Scientist: The target is a glycosyl transferase family 28 C-terminal domain-containing protein from Stenotrophomonas.

Target sequence: MIFATVGTQIPFPRMIESVRYAAERLDIDIVAQTIDVDYVYTPKGRLTCVKTVHPRKFQDLVAAADIIVSHAGIGSIISAATASKPIILMPRQSQLSEHRNDHQVDTAKRFGSRRGIYIFNDGPELVDVLTVPLVPLAPIEPDMSPLIAGIKSFIWNAS

Starting binder: PDEDRIKLASLTLLGQEVDIYMVDDKLVVVIKKTKKTLTANSEDNTYVYFQMVVKRLRKENEQ

The predicted pose of the binder on its target:
Amino acid sequence: MIFATVGTQIPFPRMIESVRYAAERLDIDIVAQTIDVDYVYTPKGRLTCVKTVHPRKFQDLVAAADIIVSHAGIGSIISAATASKPIILMPRQSQLSEHRNDHQVDTAKRFGSRRGIYIFNDGPELVDVLTVPLVPLAPIEPDMSPLIAGIKSFIWNAS
Amino acid sequence: PDEDRIKLASLTLLGQEVDIYMVDDKLVVVIKKTKKTLTANSEDNTYVYFQMVVKRLRKENEQ
Repeated sequence: MIFATVGTQIPFPRMIESVRYAAERLDIDIVAQTIDVDYVYTPKGRLTCVKTVHPRKFQDLVAAADIIVSHAGIGSIISAATASKPIILMPRQSQLSEHRNDHQVDTAKRFGSRRGIYIFNDGPELVDVLTVPLVPLAPIEPDMSPLIAGIKSFIWNAS
Repeated sequence: PDEDRIKLASLTLLGQEVDIYMVDDKLVVVIKKTKKTLTANSEDNTYVYFQMVVKRLRKENEQ
């Protein structure tokens, strides 16, 4: 089973079309979290689209998946790394009006040479990546220091 | 008080009892005594990241 996610904030039609393209050509089952009320159709019963997923259900889907397909969000990368799953990323691009900036492109560049992280830009590329052996992504240590410092400052100033 | 609020932890930090939640991919810290609240913005799909943050806070608090 493949779990595909576009994140929780912005629809990502180019990614969902690529996932549909792969589902039409490969003998694979895909669950795709899409956000919006308008999702791409689910041909042949092998692609199931859901708008939203509770965070605990999200972790269950990641754990059940053999491969993660995702927008290039750091939260998805950390989730795949923690579950030891390969992850295939499509970064949102500002030139395609998919995001206000190219933060996801920068994220994909930063992580793109790491073992267990793969990049695709369309359906044919997704098919190519899905048909080669993929290695699991090793654990990632995110920088938690700014958030922890902010929490401690809040508590100190509120006391 | 809704089903989107996920309690991540209850712990004592800097002498204050706090509850930590996740709401709509945001971290929410509530001081139990005063109900003062911090909401921290984050990227989506952040549940595992916030669990790591809570785990780090527990370890630091135990020392």

Colleague: All structures and binding outcomes here are predictions from modeled complexes, not measurements.

Scientist: Take L38W, Y49W and V53Y. The binder's L38 rests on target I151 and F154, V53 on target M144 and L147, and Y49 on target I78, P142, M144 and L147. Is this variant an improvement over the starting design?

Colleague: No, it's a large predicted step backward, so the start remains our template. W38 and Y53 keep the old contacts, but W49 loses target M144 and L147, along with a hydrogen bond to the target's D143 backbone. So much added bulk may fit poorly.

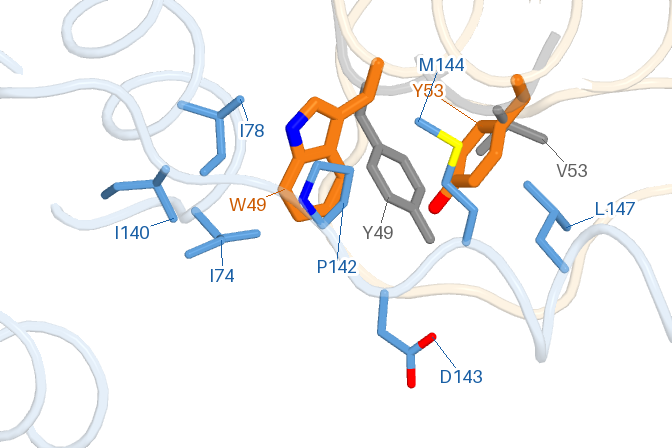
Y49W and V53Y near target I78, P142, M144 and L147, with old side chains gray, new ones orange and target residues blue. Only one of the repeated predictions is pictured each time, with dashes for its possible hydrogen bonds; a bond that most other predictions lack is treated as absent in the text.

Scientist: The binder's L13 and Q16 touch target I155, and its R56 touches target I148. Would L13F, Q16E and R56K be worth keeping?

Colleague: No, predicted binding declines. Those contacts survive, while F13 adds target K152 and E16 adds target S159. The binder's 43–45 loop loses some packing, but nothing clearly explains the decline.

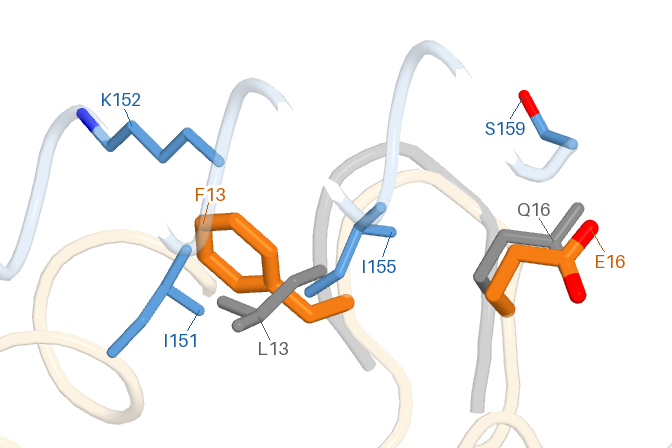
Q16E and L13F beside target I151, K152, I155 and S159.

Scientist: T46 sits in that binder loop and has no steady target contact. How would T46N change engagement?

Colleague: It strengthens predicted engagement, and this variant becomes the template. N46 has no steady contact here either, so contacts don't explain the gain. Asparagine may favor a useful backbone shape just before the binder's helix.

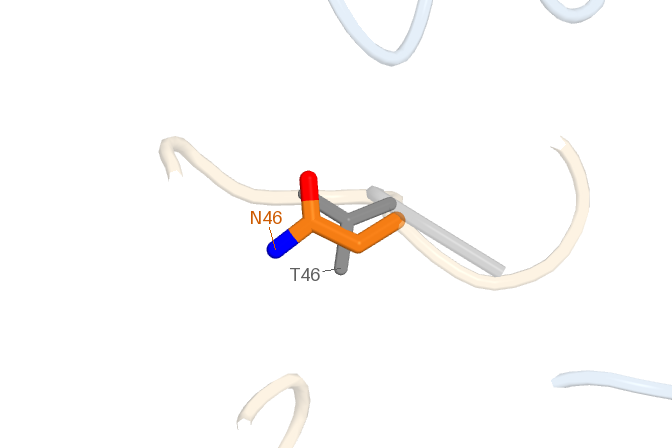
T46N, with no target residue close enough to draw.

Scientist: V48, early in the binder's helix, lies against target Q59, S79 and T82. Does the V48D variant retain less affinity than the template?

Colleague: Yes, it's predicted to retain less, so we keep valine. D48 hydrogen-bonds to target Q59 and S79 but leaves T82, and the binder's E43 shifts from target I74 to H99. In this setting, the new bonds may not repay the cost of drawing a charge out of water.

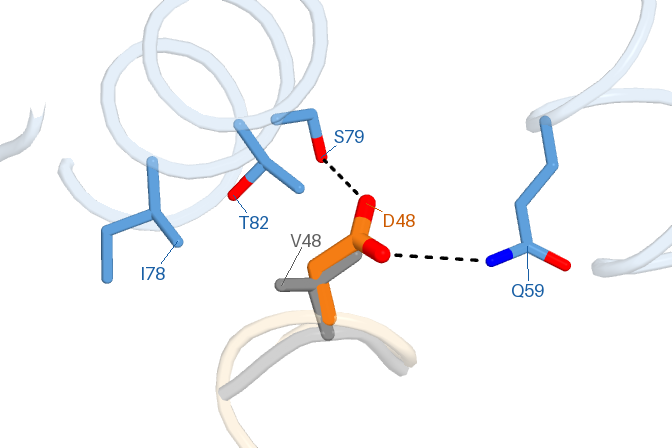
V48D among target Q59, I78, S79 and T82.

Scientist: Rate L13W, V29A and V53L together. The binder's L13 touches target I155, V29 touches target I151 and F154, and V53 touches target M144 and L147.

Colleague: Very harmful, most likely. No reliable bound arrangement emerges, so there are no new contacts to read. Alanine could leave a hollow in the hydrophobic face, or tryptophan could crowd its edge, but the effects can't be separated.

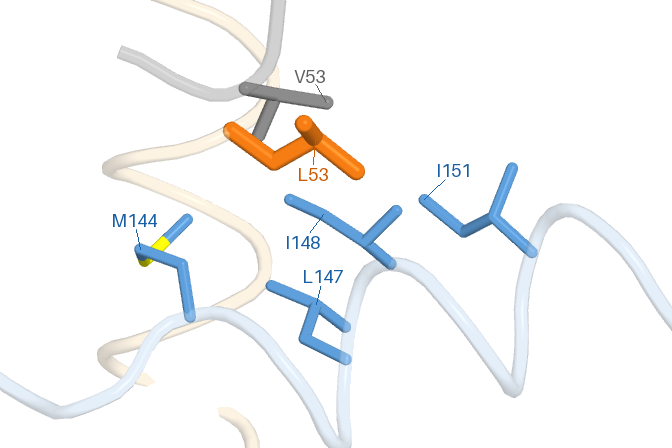
V53L near target M144, L147, I148 and I151.

Scientist: E62, near the binder's C-terminus, makes no lasting target contact. Is E62Q an improvement?

Colleague: No, it's predicted to be on par, and the template stands. Q62 also stays off the target, so this charge seems to matter little.

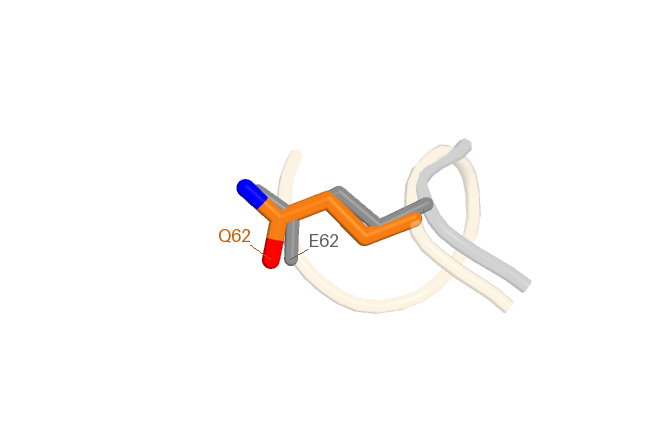
E62Q, with no target residue within drawing range.

Scientist: The binder's K36 lies on target F154 and A158, Y47 lies on target P55 and Q59, and E60 forms a salt bridge with target K152. Would K36R, Y47F and E60Q be worth adopting?

Colleague: No, predicted binding declines sharply, with no convincing placement of the binder. Each substitution looks conservative, yet glutamine gives up the charge pairing, phenylalanine drops a hydroxyl and arginine brings a broader tip. Any of these could contribute.

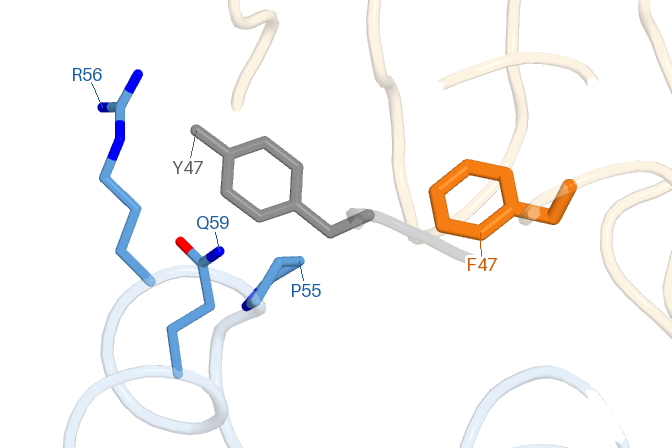
Y47F, overlaid on the template's pose, near target P55, R56 and Q59.

Scientist: How would L14N, V53Q and R56W change engagement? The binder's L14 touches target K152 and I155, and V53 touches target M144 and L147. Its R56 now pairs with target E141 and rests on M144 and I148.

Colleague: They greatly weaken predicted engagement, leaving the bound position uncertain. Polar amides replace greasy side chains facing the target's hydrophobic helix, which plausibly costs packing. Tryptophan also cannot form the salt bridge.

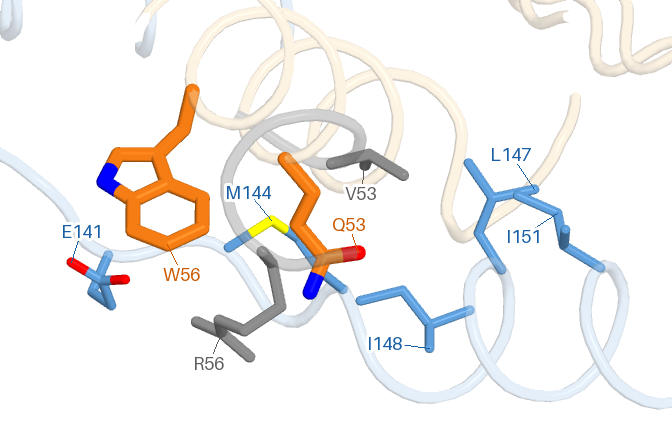
V53Q and R56W, overlaid on the template's pose, beside target E141, M144, L147, I148 and I151.

Scientist: Now L38D alone, on the binder's fourth strand, where leucine meets target I151 and F154. Does it retain less affinity?

Colleague: Yes, far less in the prediction, and no dependable complex forms. Here the loss traces to a single position. Aspartate probably brings a charge against nonpolar side chains that offer no replacement for its water, and it is also poorly suited to strands.

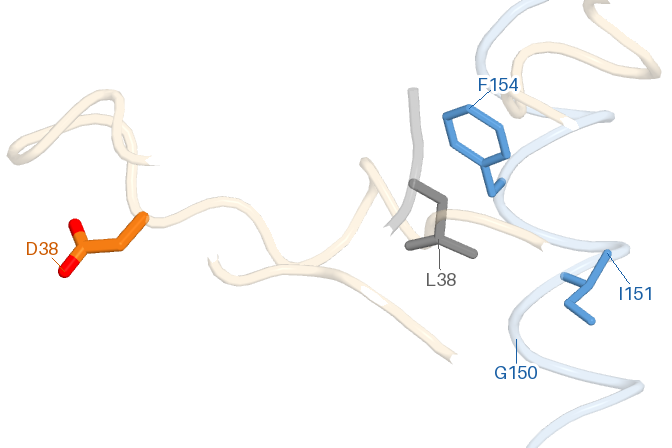
L38D, overlaid on the template's pose, facing target G150, I151 and F154.

Scientist: Rate R58K. That arginine on the binder's helix has no steady hold on the target.

Colleague: Neutral, most likely, so the template is unchanged. Lysine keeps the positive charge and likewise makes no stable contact.

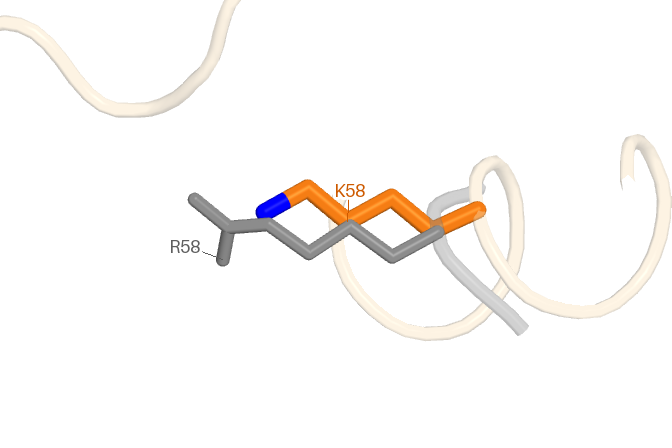
R58K, with no target residue near enough to show.

Scientist: Are I6L, V29T and Y49V an improvement? The binder's I6 touches target H54 and P55, V29 touches target I151 and F154, and Y49 spans target I78, P142, M144 and L147.

Colleague: No, they're a predicted step backward. L6 keeps its partners, but T29 loses target I151 and V49 holds only target I78. The binder's L27 also slips off target L147 and I151. Thinner hydrophobic packing is the likely cause, and neither valine nor tryptophan has matched tyrosine's reach at 49.

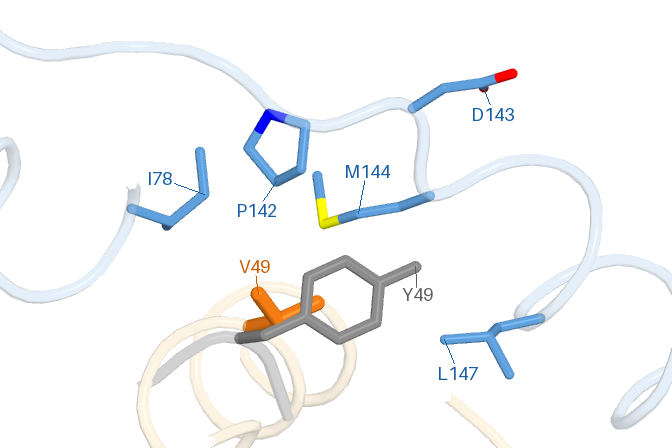
Y49V near target I78, P142, D143, M144 and L147.

Scientist: Would M22L, L27F and E43D be worth keeping? The binder's M22 touches target P55, L27 touches target L147 and I151, and E43 lies against target I74 and hydrogen-bonds to its backbone.

Colleague: No, predicted binding falls a long way. F27 preserves its contacts, but L22 loses target P55, and D43 only grazes target H71, I74 and H103. The binder's neighboring D44 and N45 lose contacts too. Shorter side chains at 22 and 43 may simply fail to reach.

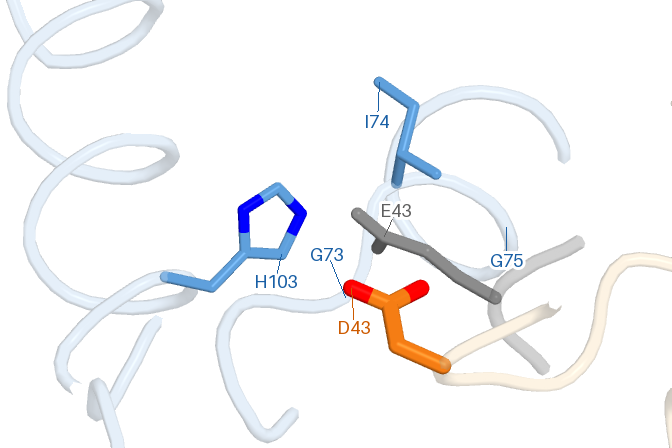
E43D beside target G73, I74, G75 and H103.

Scientist: How would L14F, L38M and Y47P change engagement? The binder's L14 sits on target K152 and I155, L38 on target I151 and F154, and Y47 on target P55 and Q59.

Colleague: They weaken it greatly in the model. F14 adds target W156 and M38 adds target G150, but P47 loses target Q59. Hydrogen bonds from binder D25 to target T8 and from binder E43 to target I74 also disappear. Proline may disturb the start of the helix, though it isn't tested separately.

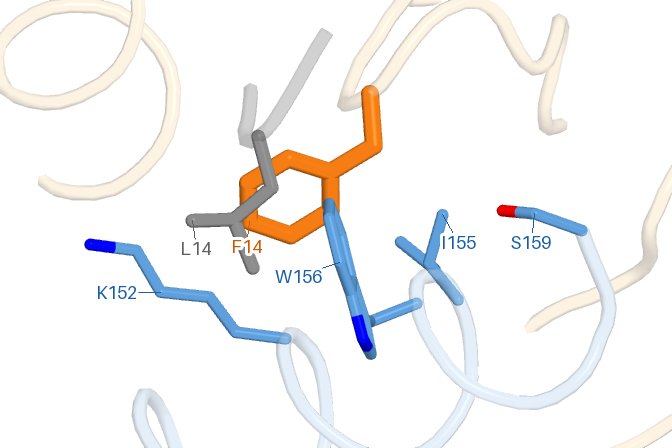
L14F near target K152, I155, W156 and S159.

Scientist: Take R56K by itself. The binder's arginine has that salt bridge to target E141 and lies along target M144 and I148. Does the variant retain less affinity?

Colleague: No, predicted affinity is about the same, and the template stays. K56 keeps the packing without the salt bridge, suggesting that this bridge is dispensable when a long side chain still covers the nonpolar patch.

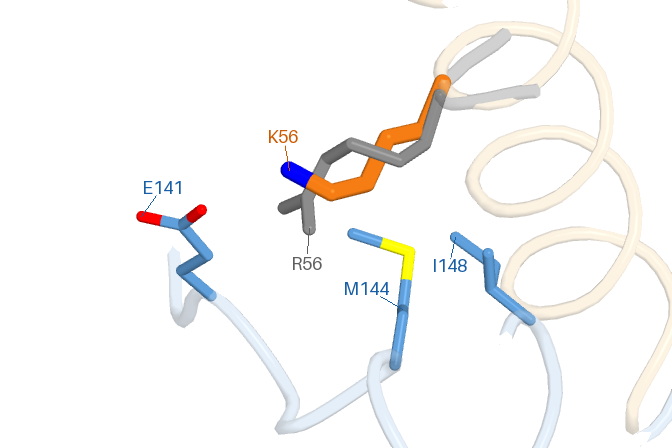
R56K beside target E141, M144 and I148.

Scientist: Rate V48D, V53L and R56K in combination. The binder's V48 touches target Q59, S79 and T82, V53 touches target M144 and L147, and R56 touches target E141, M144 and I148.

Colleague: Beneficial, most likely, and all three enter the template. D48 hydrogen-bonds to target Q59 and S79, L53 extends to target I148, and K56 keeps both the packing and the salt bridge. The binder's D44 gains hydrogen bonds to target G75 and Q104.

Alone, V48D is predicted to hurt and R56K to be neutral. Leucine's extra reach is therefore an appealing explanation, but V53L is never isolated and also appears in a much poorer variant. The gain belongs to the combination.

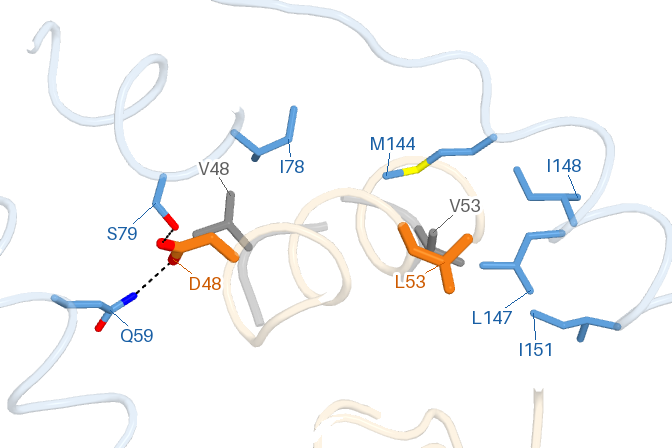
V53L and V48D with target Q59, I78, S79, M144, L147, I148 and I151.

Scientist: T39, on the binder's fourth strand, makes no steady target contact. Is T39I an improvement over this template?

Colleague: No, it's on par in the prediction and isn't carried forward. I39 stays off the target too. Side chains alternate along a strand, so it probably points away from the face that binder L38 uses.

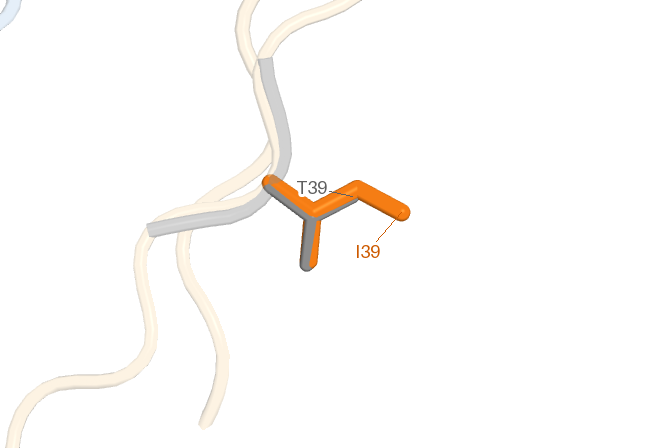
T39I, with no target residue close enough to appear.

Scientist: The binder's K36 now touches only target A158. Would K36E be worth adopting?

Colleague: No, predicted binding drops steeply, with no trustworthy docking arrangement. That modest contact doesn't explain so large a loss. Reversing the charge may upset local electrostatics or the binder's own fold.

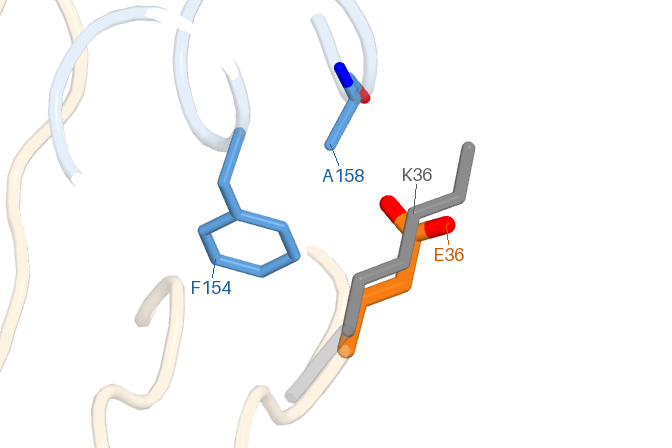
K36E, overlaid on the template's pose, near target F154 and A158.

Scientist: How would D25N, A40I and F50Y change engagement? The binder's D25 hydrogen-bonds to target T8, A40 just brushes target L147, and F50 has no steady target contact in this template.

Colleague: They weaken predicted engagement greatly. N25 loses the hydrogen bond, and Y50 remains off the target. I40 settles on target L147 and I151, while binder L27 loses those same partners. Isoleucine may be displacing an existing contact, although the other substitutions could share the blame.

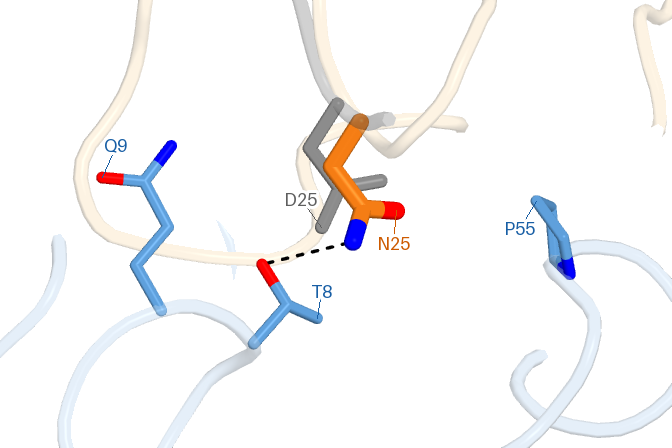
D25N near target T8, Q9 and P55.

Scientist: Which design comes out best overall?

Colleague: The template carrying T46N, V48D, V53L and R56K. It is predicted to bind far better than the start, with a confidently modeled interface. In this complex, binder N46 does hydrogen-bond to target S79 and the G75 backbone.

Final binder: PDEDRIKLASLTLLGQEVDIYMVDDKLVVVIKKTKKTLTANSEDNNYDYFQMLVKKLRKENEQ

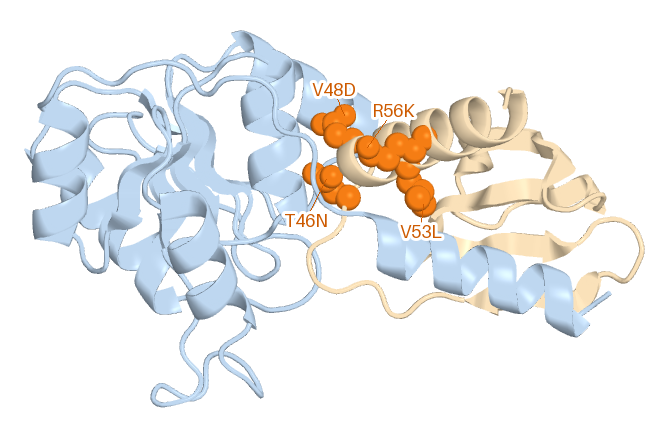
The final complex, with the target pale blue, the binder pale orange and side chains that differ from the start as orange spheres.

Scientist: So what does this target want from a binder?

Colleague: The predictions favor close hydrophobic coverage of the target's helix from M144 to I155. Binder L27, V29, I31 and L38 together cover target L147, I151 and F154, while binder L13, L14 and V18 meet target I155. From the binder's helix, Y49, M52, L53 and L57 cover target I74, I78, M144, L147 and I148. Mostly medium-sized nonpolar side chains suit these positions, with tyrosine at 49.

Around the target's G75, S79 and Q104, the models favor hydrogen-bonding groups: binder D44, N46 and D48, the last only alongside L53 and K56. They also favor keeping binder D25 at target T8, Y47 on target P55, and the full length of E43. At the rim, the best design has a long positive side chain at binder 56 near target E141, and glutamate at binder 60 opposite target K152.

The clearest predicted hazards are aspartate at binder 38 and glutamate at 36. Combined substitutions also warn against shrinking the hydrophobic face, making it polar or crowding it with large rings. The substitutions tried at binder 39, 58 and 62 barely affect predicted binding.